# Substitutions in a minibinder against a Knr4/Smi1-like protein

The target is a Knr4/Smi1-like domain-containing protein from Bacillota.

Target sequence: MKIKQDTIVRPLPSEELIKNHEKFWRLLLPESFLEFIKENNGVEVEEAIFECNNRGYAMERFLCILDDIENHPKGIYDIDVVFSQIGERLTDNEDLVGAEVLPIASLFAGDFVCLDFRTNKNNPTICIWSHEESGEFEPVTYNLADNFTGLLKMFSIDTK

Starting binder: MTRPEEYWVMLGLFFRSLFAQDDDPNDSPEESREKRRLKFWLVREFRKVLKKKMREDAERERQ

The predicted pose of the binder on its target:
Amino acid sequence: MKIKQDTIVRPLPSEELIKNHEKFWRLLLPESFLEFIKENNGVEVEEAIFECNNRGYAMERFLCILDDIENHPKGIYDIDVVFSQIGERLTDNEDLVGAEVLPIASLFAGDFVCLDFRTNKNNPTICIWSHEESGEFEPVTYNLADNFTGLLKMFSIDTK
Amino acid sequence: MTRPEEYWVMLGLFFRSLFAQDDDPNDSPEESREKRRLKFWLVREFRKVLKKKMREDAERERQ
């Protein structure tokens, strides 16, 4: 897969904006993801067909972190806008404070690639969240990679 | 931005405003949990309202 550099969503997220989102989500984003999103916010991907668990998927784009989502043409791809649409289907814990399965890329047909903090909050894995199979407080996910660096390697994504 | 995209962004703004509110330090753990469950409920109900409006807008455009 190749990133489409001309599709990077601007403005790029500042350190302060990211820290505010981490506080809001009650999460510390992994360094590999921070390095990626600070330069490649919301970027589209070419040749984005892959398999997981004997199912075919097609990646549309990475989601973005934006401060002003109201007037931005790509506001629909903001992580919070996505989370607001599916939040109760991302967790089995009605008492959750913040987030634990955080969408970071959209797949075609309504599925998402997510950072999965459920088993280790300090070292999230990567999963696919299934739109069709998930219910309210009944998330269905499939493990995709051990970490974000592993995801980039799996897709042969070069961020140079 | 299309009209449906504007509704989804509006939902995101609503989500941000609700979940940005700090817990009241005078609340018991149980009271804090109930307030968080209410926030999930409010976002879901607003989503239903916005979906209804999207359907109504689409019907008007066909007339």

All structures and binding outcomes described here are computed predictions, not measurements.

## 1. V9I/R44K/R47L

Binder V9 rests against target I69 and G75, and R44 forms a salt bridge with target E136. Binder R47 pairs with target E88 and hydrogen-bonds to the backbone of S84 and Q85. What does V9I/R44K/R47L do to affinity?

Prediction: It lowers it sharply. I9 adds contacts with target E70 and I76, and K44 keeps the salt bridge, but L47 only grazes Q85. Losing the polar bonds of R47 is the likeliest cause, though this mutant does not isolate it.

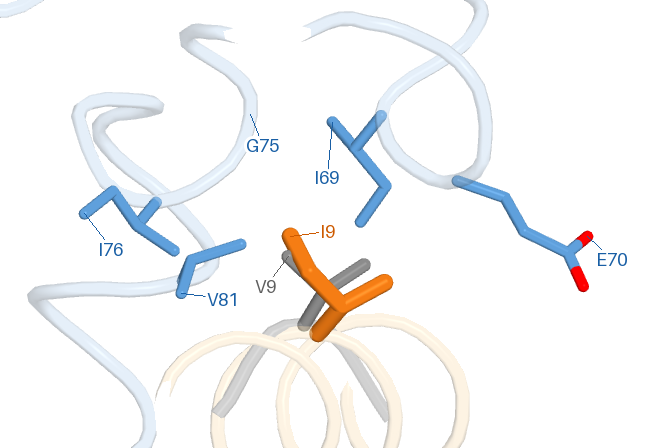
V9I, with the old side chain gray, the new one orange, and target I69, E70, G75 and I76 blue. Throughout, dashed lines are the polar contacts of just the one model drawn; a bond that most other predictions lack is treated as absent in the text.

## 2. G12I/R37K/V43I

Binder G12 lies close to target I69, D80, V81 and S84, R37 pairs with target D95, and V43 brushes S84. How does G12I/R37K/V43I affect recognition of the target?

Prediction: Recognition suffers badly. No reliable bound arrangement emerges. Isoleucine may crowd the close approach that glycine allows, but there are no contacts to confirm this.

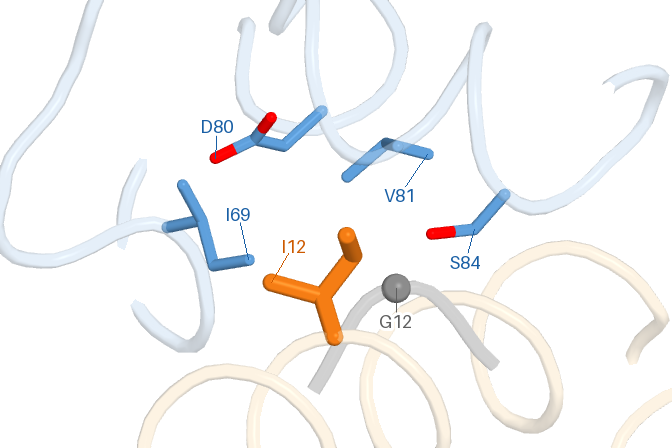
G12I beside target I69, D80, V81 and S84.

## 3. R16H/F40R

Binder R16 forms salt bridges with target D78 and D80 and hydrogen-bonds to the backbone of L66 and D67. Binder F40 leans on target E88. If we make R16H/F40R, do we lose affinity?

Prediction: Yes, expected affinity falls steeply, and the binder cannot be placed with confidence. Histidine, shorter and mostly uncharged, probably cannot replace arginine between two aspartates, although either substitution could contribute.

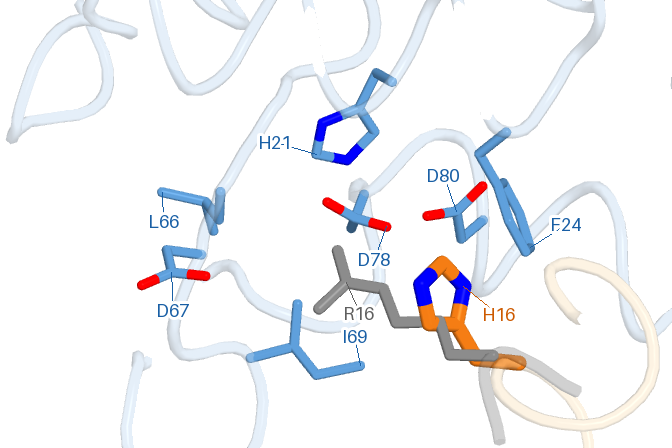
R16H, overlaid on the earlier design's pose, near target L66, D67, D78 and D80.

## 4. R47I

Binder R47 links the target's S84 and Q85 backbone to its E88 side chain. What is the effect of R47I on binding?

Prediction: Negative, and strongly so. The model finds no convincing complex. This lone substitution suggests that R47 is an anchor, with a charge and hydrogen bonds that isoleucine cannot supply.

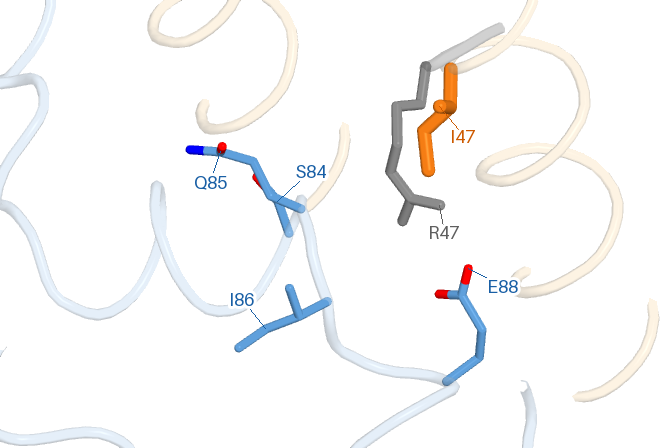
R47I, overlaid on the earlier design's pose, near target S84, Q85 and E88.

## 5. L38F/F40E/F46L

Binder F40 touches target E88, while L38 and F46 make no lasting contact with the target. What does L38F/F40E/F46L do to affinity?

Prediction: It lowers it. None of the new side chains engages the target steadily, and binder R44 loses its salt bridge to E136. A glutamate at position 40 may be repelled by target E88 and E94.

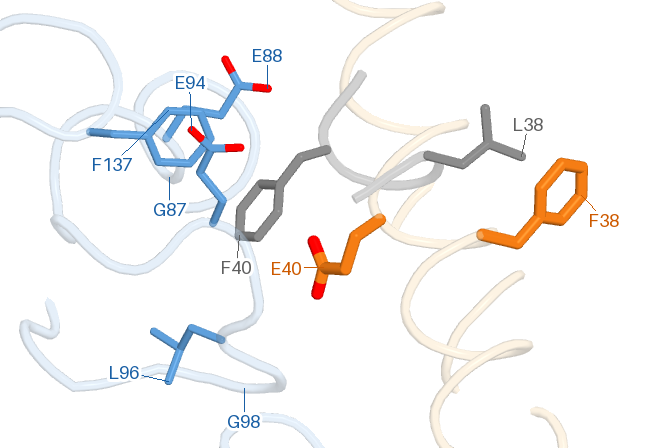
F40E and L38F with target E88, E94, L96 and F137.

## 6. F15Y

Binder F15 sits among target F24, D80, F83 and S84. How does F15Y affect recognition?

Prediction: Recognition improves, and this mutant becomes the best design so far. Y15 touches the same residues, so the contacts do not explain the gain. Its hydroxyl may suit a site that is partly aromatic and partly polar.

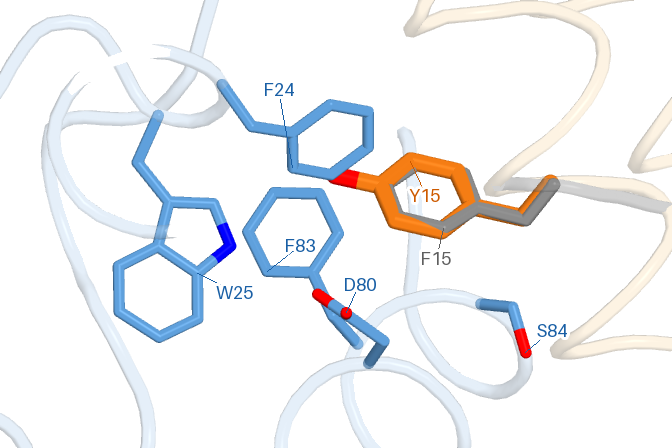
F15Y among target F24, W25, D80, F83 and S84.

## 7. V9W

Binder V9 fits against I69 and G75 in a target loop. If we make V9W, do we lose affinity?

Prediction: Yes, modelled affinity drops greatly. W9 touches target I69 and E70 but leaves G75, while binder E5 and L13 lose their contacts with I76 and E70. The bulky ring probably unsettles the first helix against this loop.

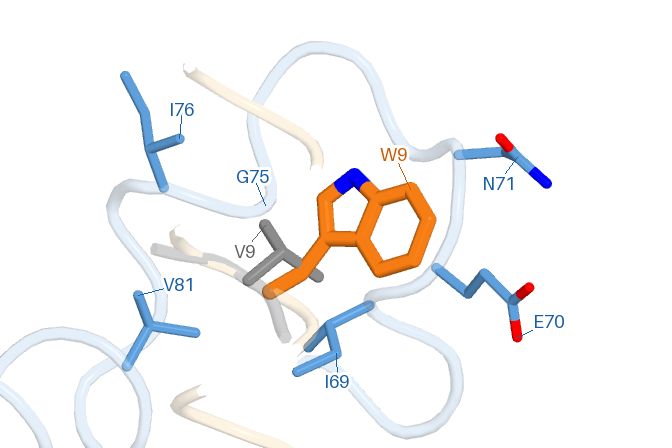
V9W beside target I69, E70, G75 and I76.

## 8. L11H

Binder L11 lies against target S84. What is the effect of L11H on binding?

Prediction: Negative. H11 gains a hydrogen bond to S84, but binder R47 loses its bond to the backbone of target Q85. The new bond may come at the expense of a more useful one.

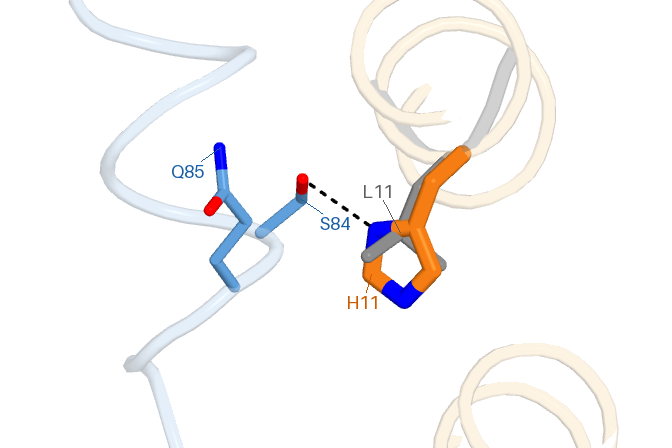
L11H beside target S84 and Q85.

## 9. R37K/F40R

In the best design so far, binder R37 pairs with target E94, and F40 touches target E88 and F137. What does R37K/F40R do to affinity?

Prediction: It raises it, and both substitutions carry forward. R40 hydrogen-bonds to the backbone of target E94 and L96, K37 only skims E94 and D95, and binder R33 gains a salt bridge to D95. Arginine plausibly suits this acidic loop, though its effect is not isolated. The result also points to R16H as the trouble in mutant 3.

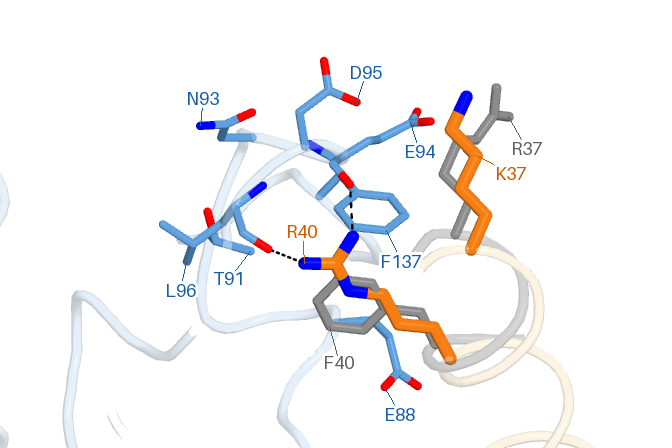
F40R and R37K with target E88, E94, D95, L96 and F137.

## 10. V9M/A20D/R40H

Binder V9 contacts target I69 and G75, A20 brushes target F24, and R40 bonds to the backbone of target E94 and L96. How does V9M/A20D/R40H affect recognition?

Prediction: Recognition suffers greatly. M9 trades target I69 for I76, D20 remains marginal, and H40 loses the backbone bonds. Binder R44 also loses its salt bridge to E136. New salt bridges form elsewhere but apparently cannot offset these losses.

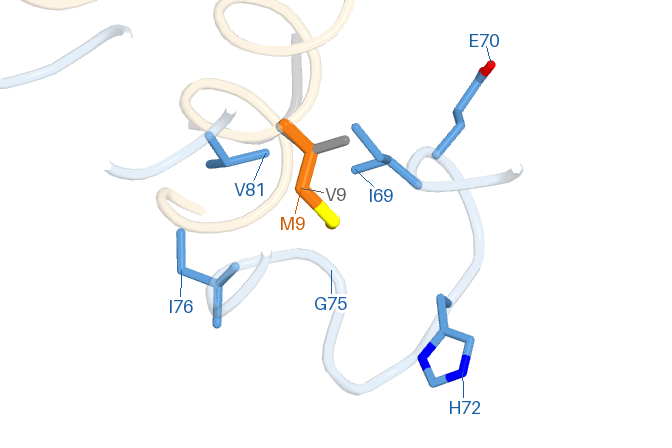
V9M near target I69, E70, G75 and I76.

## 11. Y15F/R36F/L38F

Binder Y15 sits among target F24, D80, F83 and S84, R36 touches target V97, and L38 has no regular partner. If we make Y15F/R36F/L38F, do we lose affinity?

Prediction: No, expected affinity is about the same, and the best design so far stands. F15 keeps the same neighbours, F36 reaches target F24, V97 and G98, and F38 stays unengaged. Since Y15F undoes an earlier gain, the ring at position 36 may be compensating.

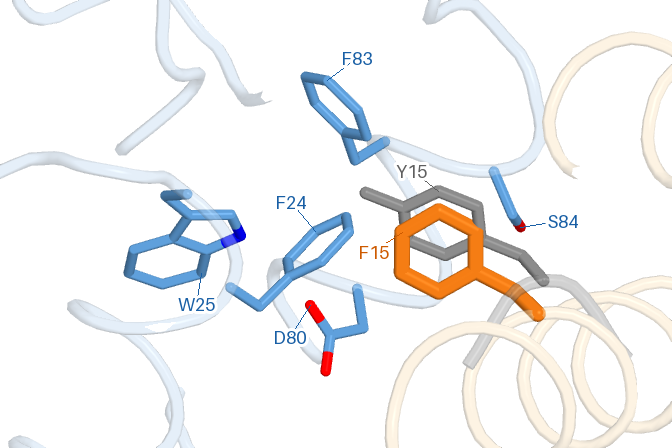
Y15F among target F24, D80, F83 and S84.

## 12. L11Y

Binder L11 now rests on target S84 and Q85. What is the effect of L11Y on binding?

Prediction: Negative, by a wide margin. Y11 keeps only S84, binder Y15 parts from target D80, and binder R16 loses its backbone bonds to L66 and D67. The larger side chain seems to disturb contacts further along the helix.

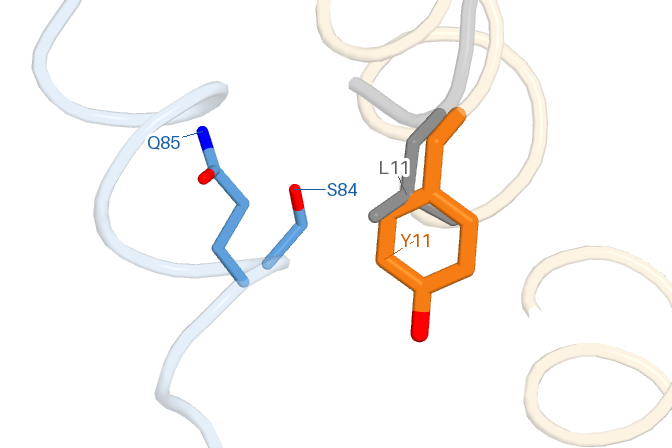
L11Y beside target S84 and Q85.

## 13. V9I/Y15W

Binder V9 meets target I69 and G75, and Y15 meets target F24, D80, F83 and S84. What does V9I/Y15W do to affinity?

Prediction: It lowers it. Both positions keep their partners, leaving the decline unexplained by contacts. Either larger side chain may fit less comfortably.

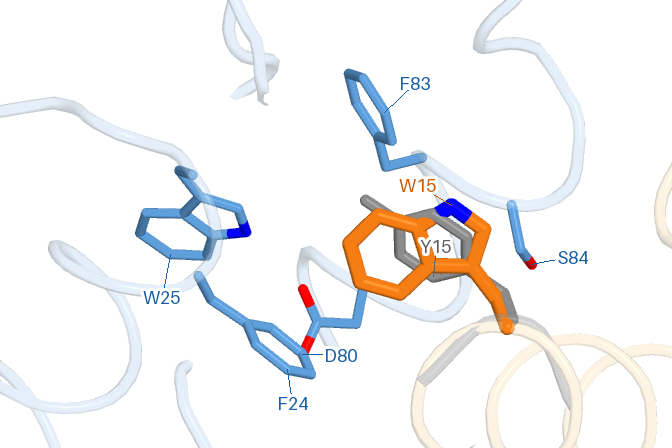
Y15W among target F24, D80, F83 and S84.

## 14. W8F/V9L/R47Q

Binder W8 spans target I76 and Q85, V9 touches target I69 and G75, and R47 bonds to target S84, Q85 and E88. How does W8F/V9L/R47Q affect recognition?

Prediction: Recognition suffers severely. F8 loses I76, and L9 swaps I69 for I76. Q47 holds on to Q85 but gives up the S84 hydrogen bond and E88 salt bridge. This fits a need for arginine at position 47, though all three substitutions may contribute.

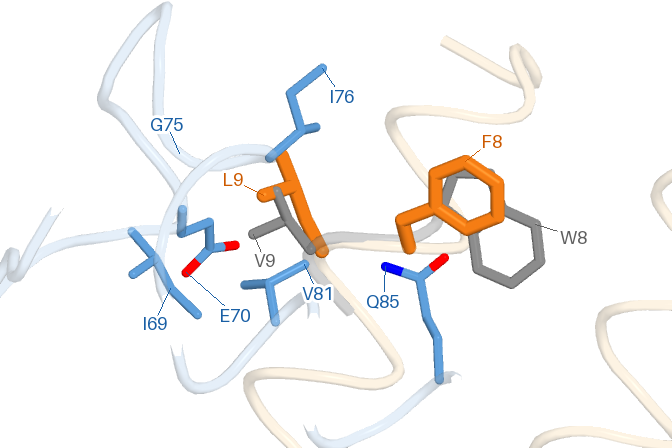
V9L and W8F with target I69, G75, I76 and Q85.

## 15. L11F

Binder L11 contacts target S84 and Q85. If we make L11F, do we lose affinity?

Prediction: Yes, computed affinity falls. As with tyrosine, F11 keeps only S84, binder Y15 leaves D80, and binder R16 loses its backbone bonds. Histidine, tyrosine and phenylalanine all fare worse than leucine, suggesting that rings fit poorly here.

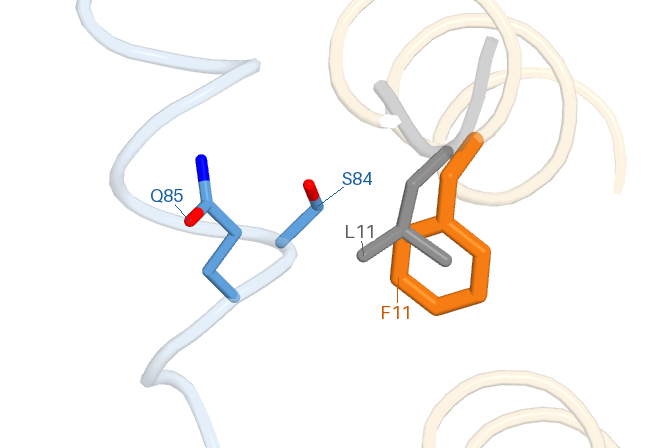
L11F beside target S84 and Q85.

## 16. R16K/R40E

Binder R16 bonds to target D78, D80 and the backbone of L66 and D67, while R40 bonds to the backbone of target E94 and L96. What is the effect of R16K/R40E on binding?

Prediction: Negative, and heavily so. K16 keeps both salt bridges and hydrogen-bonds to target H21, but loses the backbone bonds. E40 hardly reaches its loop, and binder R33 and R44 lose their salt bridges. Charge alone may be insufficient at position 16, though repulsion of E40 could also explain the drop.

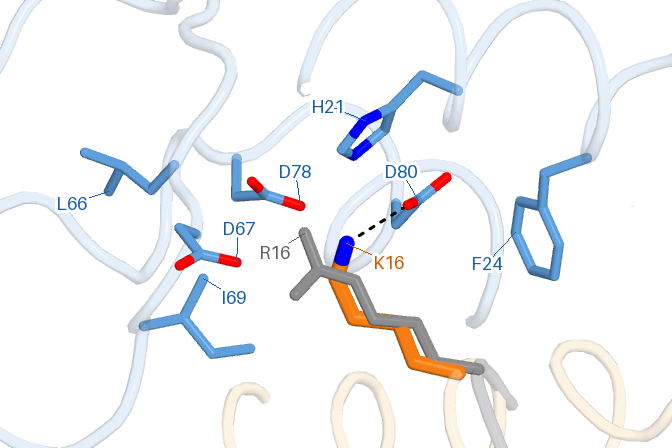
R16K with target H21, L66, D67, D78 and D80.

## 17. A20T/S32I/R36Y

Binder A20 grazes target F24, S32 has no lasting contact, and R36 touches target V97. What does A20T/S32I/R36Y do to affinity?

Prediction: It raises it, and all three substitutions carry forward. T20 settles against F24 as binder Y15 and F19 leave it. I32 and Y36 cover V97, and Y36 also hydrogen-bonds to the backbone of target G98. Binder D22 and D23 pair with target K23 and R26. Burying the hydrophobic V97 probably helps, but no single substitution can take the credit.

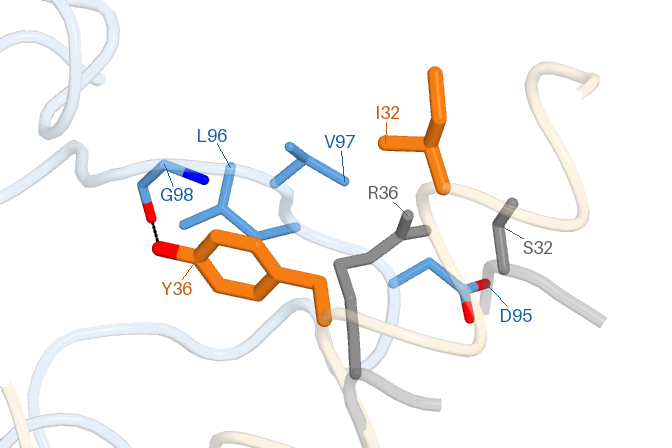
R36Y and S32I with target D95, L96, V97 and G98.

## 18. M1W/G12Y

Binder M1 lightly touches target E70, H72 and P73, and G12 skims target I69, V81 and S84. How does M1W/G12Y affect recognition?

Prediction: Recognition suffers. W1 finds no stable partner, while Y12 presses against target I69, D80 and V81. Binder E5, W8 and V9 lose contact with I76, Q85 and I69, respectively, although other contacts form. Filling the space beside glycine probably shifts the helix.

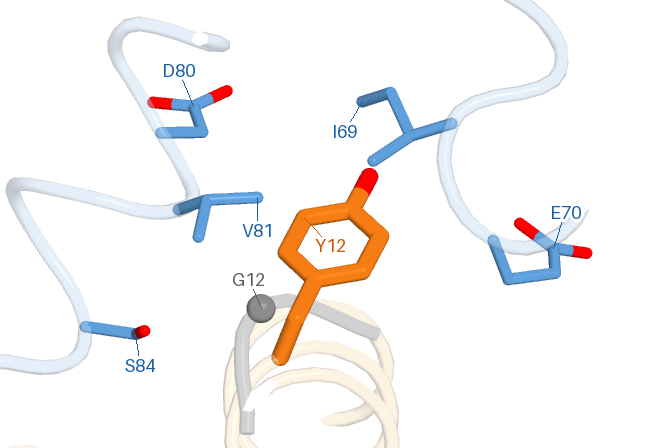
G12Y near target I69, D80, V81 and S84.

## 19. R16P

Binder R16 connects target D78 and D80 with the backbone of L66 and D67. If we make R16P, do we lose affinity?

Prediction: Yes, expected affinity falls sharply, and no dependable complex emerges. Proline cannot make arginine's bonds and may also distort the helix.

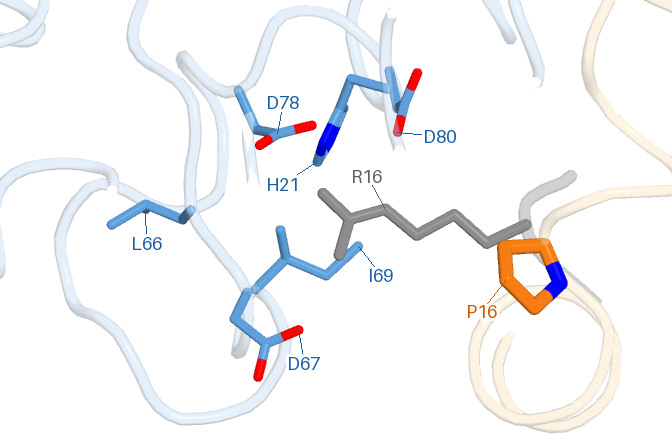
R16P, overlaid on the earlier design's pose, near target L66, D67, D78 and D80.

## What this target wants from a binder

The best design overall is mutant 17, which carries F15Y/A20T/S32I/R36Y/R37K/F40R and is predicted to bind far better than the starting binder.

Final binder: MTRPEEYWVMLGLFYRSLFTQDDDPNDSPEEIREKYKLKRWLVREFRKVLKKKMREDAERERQ

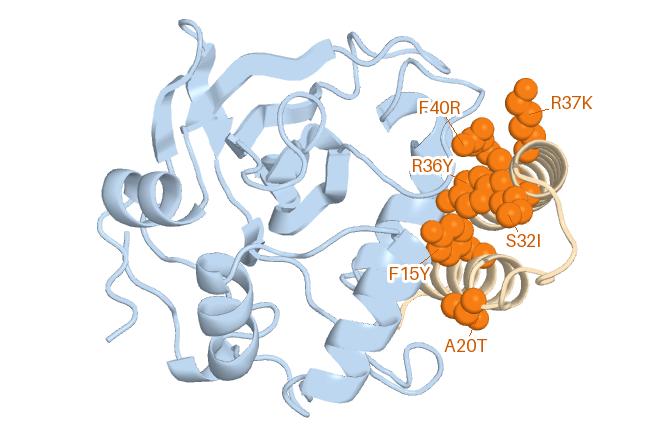
The final complex, with the target pale blue, the binder pale orange, and side chains that differ from the start as orange spheres.

The predictions favor arginine where acidic target residues lie beside accessible backbone. Binder R16 engages target D78, D80, L66 and D67, and binder R47 engages S84, Q85 and E88. Binder R40 bonds to the backbone of E94 and L96, although it is only tested alongside other substitutions.

Along the binder's first helix, they favor tyrosine at 15 and leucine at 11, with valine at 9 against target I69 and G75. Combined substitutions also suggest keeping W8 and G12. Elsewhere, they favor the set of threonine at 20 against target F24, with isoleucine at 32 and tyrosine at 36 around target V97.

They argue against rings at 11, tryptophan at 9 and the tested replacements for R16 and R47, and less directly against bulk at 12 or glutamate at 40. An added contact appears to help only when the existing anchors and helix packing survive.